User: The target is an Imm41 family immunity protein from Achromobacter.

Target sequence: MSGVVSARTWLPERQMEPKHIILGNFAWCDDYDETSFSGRLHEDCEWDAGQYWRLEWALYQLAGQRRDHAELDWPIFRIFSVVFLAMGAHLDPNDGFRILRLNRQAFYELRERFQLMFEGYFLGAMPDPRSFSDLNPLLAGEDCATP

Starting binder sequence: MRAKSEDYRLSPEQEAEVATVLGRRRARRLLEREGVPEAEIDRTIARLDARGVLAKSFQRGFDRPVLETAAE

Co-folded model of the target and the binder:
Amino acid sequence: MSGVVSARTWLPERQMEPKHIILGNFAWCDDYDETSFSGRLHEDCEWDAGQYWRLEWALYQLAGQRRDHAELDWPIFRIFSVVFLAMGAHLDPNDGFRILRLNRQAFYELRERFQLMFEGYFLGAMPDPRSFSDLNPLLAGEDCATP
Amino acid sequence: MRAKSEDYRLSPEQEAEVATVLGRRRARRLLEREGVPEAEIDRTIARLDARGVLAKSFQRGFDRPVLETAAE
């Protein structure tokens, strides 16, 4: 049972807490997680789809509450800034950094989505999650029952 | 050296210290993916440290300095 997080006050609630997900992607704090989307991208050169969905989901949860989480403005900007620089490095033939197994068409679609998500967060108005070719599975069950 | 402030800001020196640690880890993983022998990885990391480029390599996502140093 050691791998089961049955004690809810210890781990699972924090792992899905939006703030915890944000800080796990922010390299300059104690909560930075090398298995987060940012960690997988910067250290393993992988666009980890599952970890991306968690980061995006967290932005959706927090966007309408920015006043209550103003301390996250700097971390969220830095996540955007550093990831966007890495995407630029991916396109630069002189850099050597490459996101593994990511074709050009998929790269451009992900870059646009990434930008729109972070813009939406600061605007306080996230895009309709159904406006993209792939629906975030973490968002699919929240409002899809509303006619 | 940790984010103790209410807004998670670090001084430039603190940020560089963190970026150096993470840059070293990133460089090691890159060299492992390139198939560089472990002893050569250690020497390459030591040279990158001596050149002071690990923080910038991490912060900007630049891998070329690591690969060029490994090829020396």

Expert: All structures and binding effects discussed here are computed predictions, not measurements.

User: The first step changes binder loop residue Arg60, which only grazes the target's Leu85. Is Arg60Tyr predicted to be tolerated without loss of affinity?

Expert: Yes, and predicted affinity even improves. Tyr60 rests against Leu85, and in this setting its ring probably suits that nonpolar side chain better than a charged arginine does. This becomes the working design.

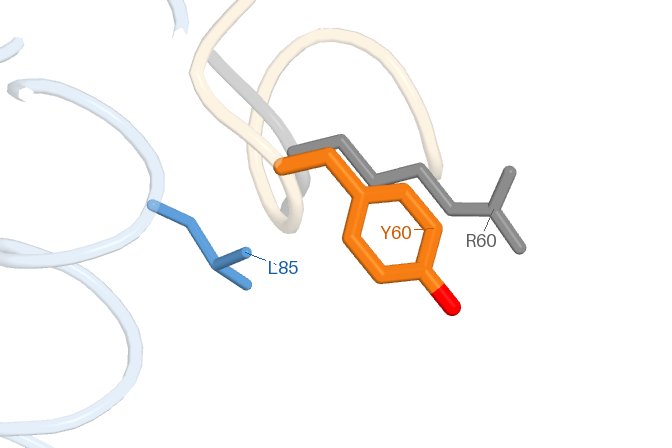
Arg60Tyr beside the target's Leu85, with the old side chain gray, the new one orange and target residues blue. Here and below, any dashes link polar atoms that lie close in one sampled model; only those that persist from model to model count as bonds in the text.

User: Phe62, in the binder's third helix, lies against the target's Ala89 and Asp95. Is the Phe62Lys variant expected to bind less well than the working design?

Expert: Yes, less well in the model, so it is dropped. Lys62 only brushes Asp95, while binder Gln59 loses contact with target Trp28, and binder Arg64 stops resting on Asp95. A favorable charge apparently cannot replace the ring's broad surface.

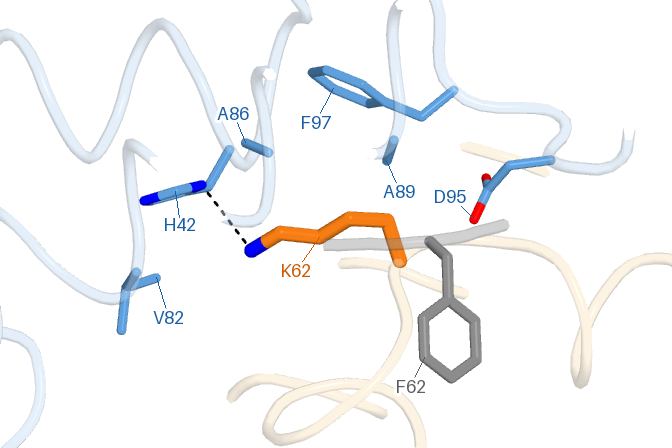
Phe62Lys with nearby target residues, including Ala89, Asp95 and Phe97.

User: Arg33, in the binder's first helix, hydrogen-bonds to the backbone of target Glu43. How would you categorise Arg33Lys: affinity-enhancing, affinity-reducing or affinity-neutral?

Expert: Strongly affinity-reducing, by prediction, and it is not kept. Lys33 loses the bond and just skims the target's Asp44 and Cys45. Binder Asp7, Gln59 and Arg64 also lose contacts. Lysine's shorter reach may matter, though that bond alone need not explain so large a drop.

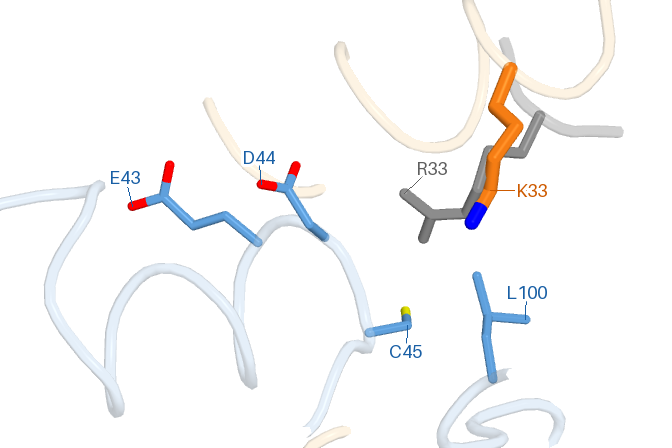
Arg33Lys near the target's Glu43, Asp44, Cys45 and Leu100.

User: Leu67, in the binder's third helix, sits against target Gly96. Is predicted binding impaired by Leu67Ile?

Expert: Yes, it is impaired in the model, and leucine stays. Ile67 makes no lasting target contact, and the hydrogen bonds from binder Arg33 to target Glu43 and from binder Arg64 to target Asp95 disappear. Leucine's shape may be what lets it reach the backbone exposed at this glycine.

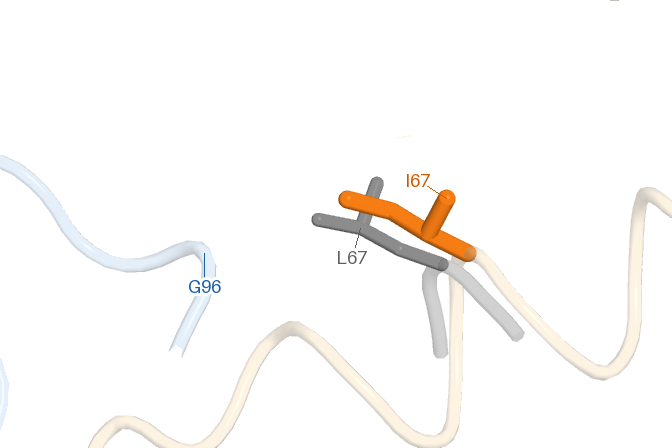
Leu67Ile beside the target's Gly96.

User: The next step combines Arg9Leu, Glu15Asp and Arg25Tyr. Binder loop residue Arg9 leans on target Trp74. In the first helix, Glu15 touches target Trp28, bonds to it through its own backbone and forms a salt bridge with target Arg78, while Arg25 pairs with target Glu34 and Glu43. Is this tolerated without predicted loss of affinity?

Expert: No, predicted affinity falls sharply, and the variant is discarded. It cannot be placed reliably on the target, so its contacts are unknown. Shortening the acid and removing positive charges could disturb the salt bridges, but no single change can be blamed.

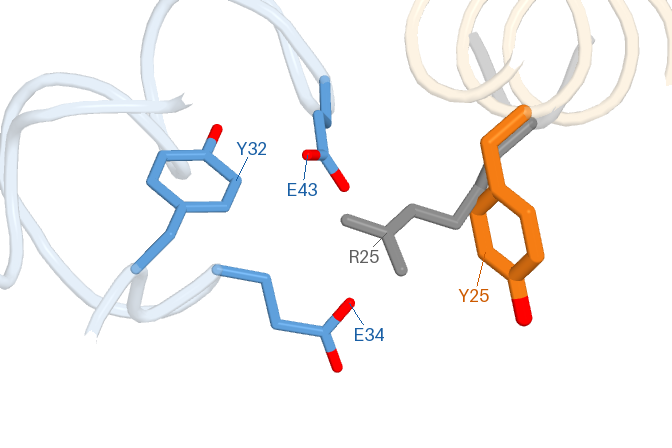
Arg25Tyr near the target's Tyr32, Glu34 and Glu43, with the variant laid onto the earlier design's pose.

User: In a binder loop, Phe58 contacts target Ala27 and Trp28, and Gln59 also touches Trp28. Binder Leu67 still meets target Gly96. With Phe58Trp, Gln59Met and Leu67Tyr, is the variant expected to bind less well?

Expert: Yes, far less well in the model, so none is kept. Trp58 retains those contacts and adds the target's Tyr32, His42 and Glu43, and Met59 stays on Trp28. However, Tyr67 finds no steady partner, and binder Arg33, Asp63 and Arg64 lose interactions. The added bulk may unseat other parts of the binder, though the changes cannot be separated.

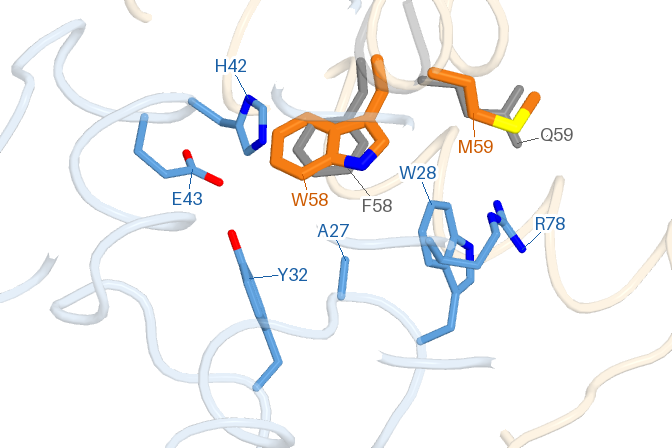
Phe58Trp and Gln59Met among target residues including Ala27, Trp28, Tyr32 and His42.

User: Binder Glu15 lies against target Trp28 and pairs with target Arg78. Which category fits Glu15Lys on its own?

Expert: It is predicted to be strongly affinity-reducing, and is set aside. No dependable bound arrangement emerges. Reversing the charge would put a positive group beside Arg78, probably turning attraction into repulsion.

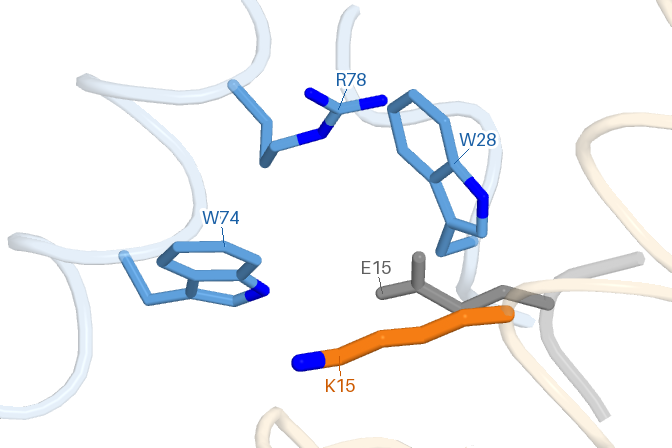
Glu15Lys near the target's Trp28, Trp74 and Arg78.

User: In the binder's first helix, Arg26 bonds to the backbone of target His42 and touches Phe97, while Arg29 forms salt bridges with target Glu34, Glu43 and Asp44. Binder Tyr60 rests on target Leu85. Do Arg26Leu, Arg29Lys and Tyr60Phe together impair predicted binding?

Expert: Yes, modelled binding is severely impaired, and the working design stands. The variant's position on the target is too uncertain to read contacts. Losing both arginines may weaken the hold on the acidic patch, but this step isolates none of the changes.

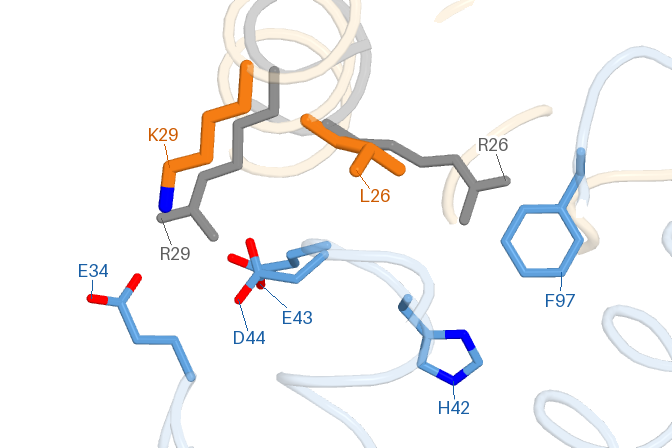
Arg26Leu and Arg29Lys near the target's Glu34, His42, Glu43, Asp44 and Phe97, with the variant laid onto the earlier design's pose.

User: Next come Tyr60Arg, Asp63His and Pro65Gln. Binder Tyr60 contacts target Leu85. In the third helix, Asp63 lies against target Gly96 and Phe97 and bonds through its backbone to Asp95, while Pro65 has no steady target contact. Is predicted affinity maintained?

Expert: Yes, and it even improves in the model, making this the working design. Arg60 grazes the target's Asp92 and Asp95, His63 keeps to Gly96 and Phe97 without the backbone bond, and Gln65 stays clear. Binder Tyr8 gains target Phe26, and binder Arg26 moves from target Phe97 to lie against His42 and Glu43.

Removing an acid and adding a base near the target's aspartates may help, though no change earns the credit alone. Binder Glu15 and Arg33 lose their hydrogen bonds to target Trp28 and Glu43, so neither bond appears essential.

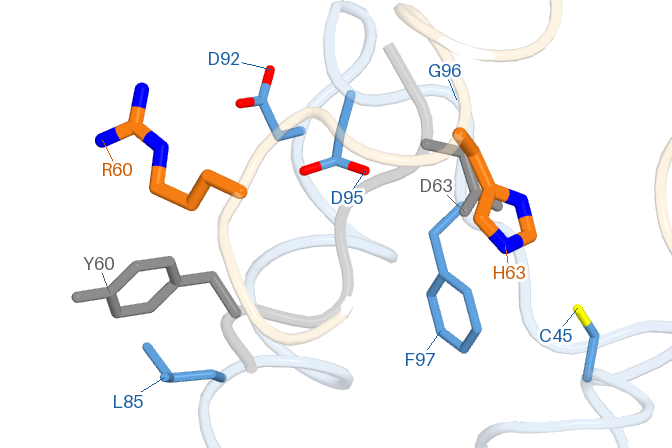
Asp63His and Tyr60Arg near target residues including Leu85, Asp92, Asp95, Gly96 and Phe97.

User: Binder loop residue Asp7 only skims the target's Glu71, Trp74 and Pro75. Is the Asp7Pro variant expected to bind less well than the working design?

Expert: No, about as well by prediction, and Asp7 stays. Pro7 settles against Glu71, but this peripheral contact seems to add little.

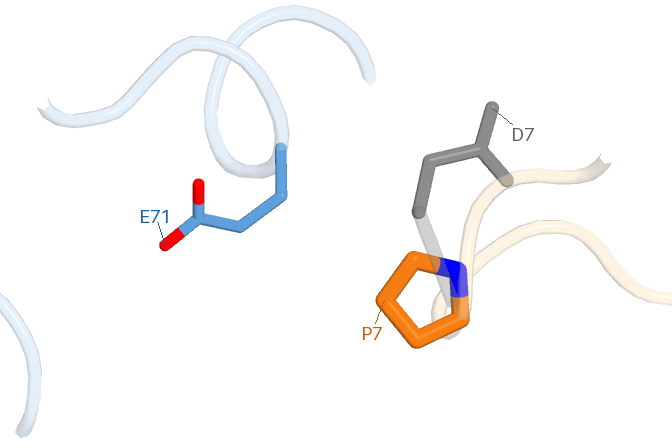
Asp7Pro beside the target's Glu71.

User: How would you categorise Asp7Asn, Val21Ile and Pro37Ser together? Binder Asp7 has those same faint contacts, while Val21 in the first helix and Pro37 in a loop have no steady ones.

Expert: Affinity-neutral in the prediction, and they are not adopted. None of the new residues holds a target contact, which probably explains the tolerance. Binder Arg25 loses its salt bridge to target Glu43, and binder Phe58 leaves target His42, at no evident cost.

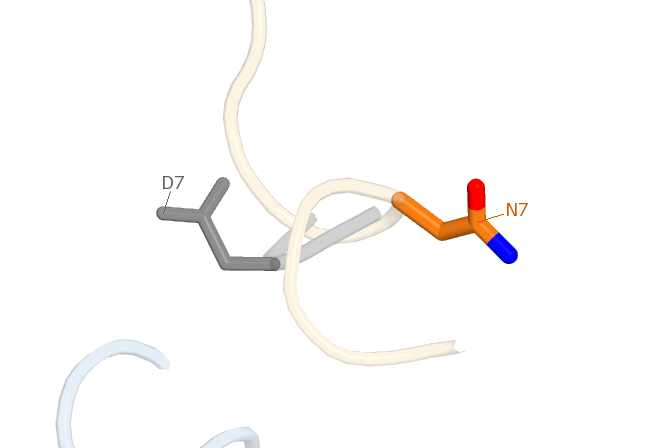
Asp7Asn with the old binder laid onto the new pose and no target residue close enough to draw.

User: Does Asp7Asn alone, at that lightly touching binder position, impair predicted binding?

Expert: No, modelled binding is preserved, and the working design is unchanged. Asn7 rests on target Glu71, and binder Arg33 regains its bond to the backbone of target Glu43. As with proline, removing the negative charge here seems to matter little.

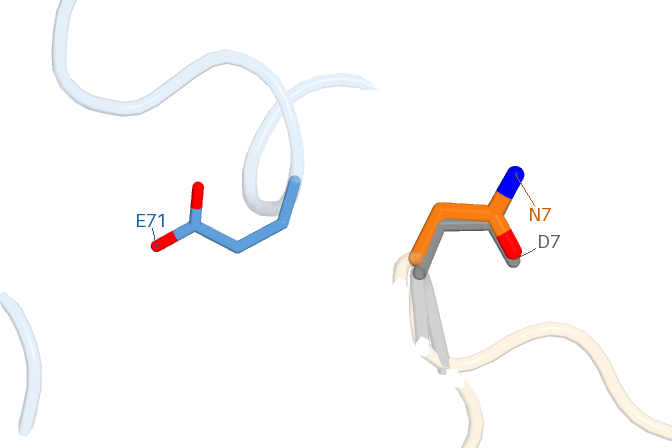
Asp7Asn beside the target's Glu71.

User: Binder Arg60 now brushes target Asp92 and Asp95. Is Arg60Tyr tolerated in this design without predicted loss of affinity?

Expert: Yes, with predicted affinity about unchanged, so arginine stays. Tyr60 lies against target Ala89 and hydrogen-bonds to Asp92 instead of meeting Leu85. The change that helped in the first step brings no gain here, suggesting that its value depends on the neighboring binder residues.

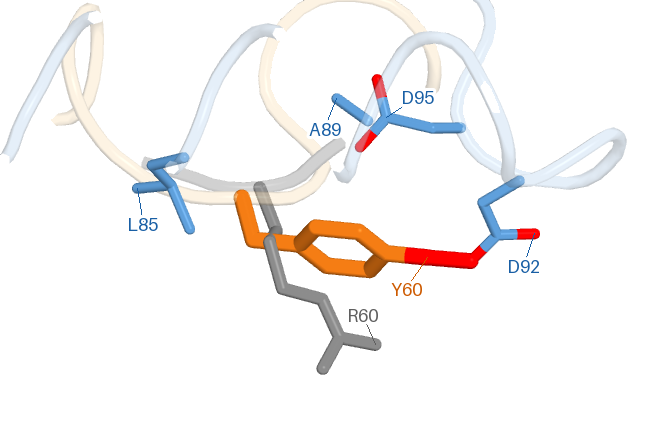
Arg60Tyr near the target's Leu85, Ala89, Asp92 and Asp95.

User: Binder Arg25 forms salt bridges with target Glu34 and Glu43. Is the Arg25Met variant expected to bind less well?

Expert: No, just about as well in the model, though it is not carried forward. Met25 gives up the salt bridges and lies against Glu43. Binder Arg29 may cover the acidic patch well enough without a second charge here.

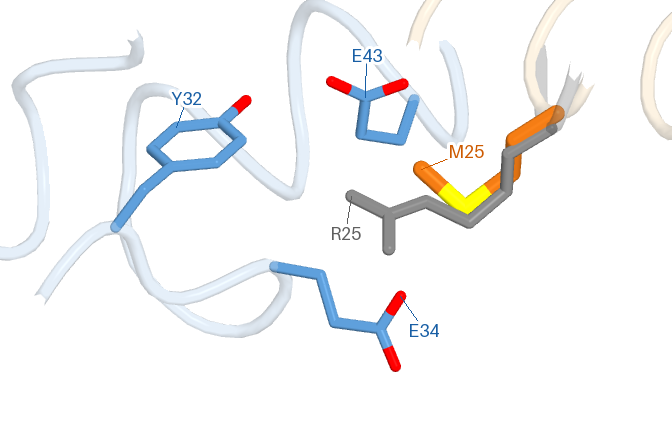
Arg25Met near the target's Tyr32, Glu34 and Glu43.

User: Binder Phe58 now contacts target Ala27, Trp28, His42 and Val82. Which category fits Phe58Ile?

Expert: It is predicted to be affinity-neutral, and phenylalanine stays. Ile58 keeps only Trp28. Binder Glu15 trades its packing against Trp28 for a hydrogen bond, binder Leu22 reaches target Ala27, and binder Arg26 bonds to target Tyr32. These adjustments may offset the smaller side chain.

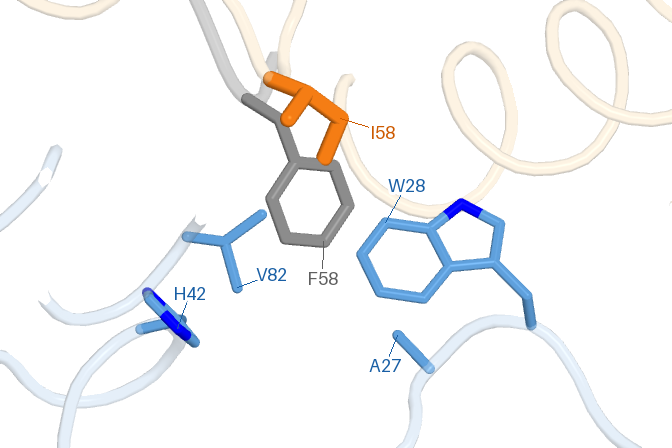
Phe58Ile among the target's Ala27, Trp28, His42 and Val82.

User: Binder Arg26 lies along target His42 and Glu43. Is predicted binding impaired by Arg26Lys?

Expert: No, it is preserved in the model, and the change is not adopted. Lys26 touches the same residues, so a long, positive side chain of either kind seems to serve.

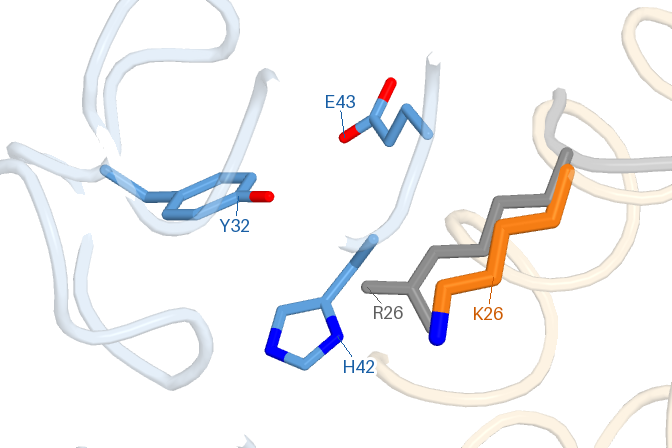
Arg26Lys near the target's Tyr32, His42 and Glu43.

User: Which design is best overall, and what does this target want from a binder?

Expert: The best is the working design from the ninth step. It differs from the start only by Asp63His and Pro65Gln, since position 60 returns to arginine. It is predicted to bind far better than the starting binder, with a confidently modelled interface.

Final binder sequence: MRAKSEDYRLSPEQEAEVATVLGRRRARRLLEREGVPEAEIDRTIARLDARGVLAKSFQRGFHRQVLETAAE

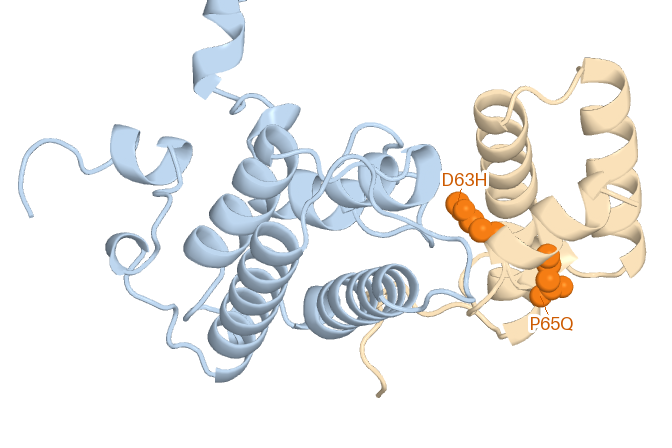
The final complex, with the target pale blue, the binder pale orange and side chains that differ from the start as orange spheres.

The predictions favor nonpolar cover for the target's Trp28, supplied by binder Leu10, Val18 and Phe58, with isoleucine also accepted at 58. Nearby, binder Tyr8 lies against target Leu23, Phe26, Glu71 and Pro75, and binder Glu15 offers an acid to target Arg78.

They favor positive side chains facing the target's Glu34, Glu43 and Asp44. Binder Arg29 supplies salt bridges there, although it is never changed alone, while position 26 accepts lysine and position 25 methionine. Along target residues 94 to 97, they favor the third helix with His63 and Arg64 in contact, keeping Phe62 and Leu67. Binder positions 7 and 60 leave room for choice.

The changes to avoid, by these predictions, are lysine at binder positions 15, 33 or 62, isoleucine at 67, and altering several contact residues at once around the target's Trp28 or its acidic patch.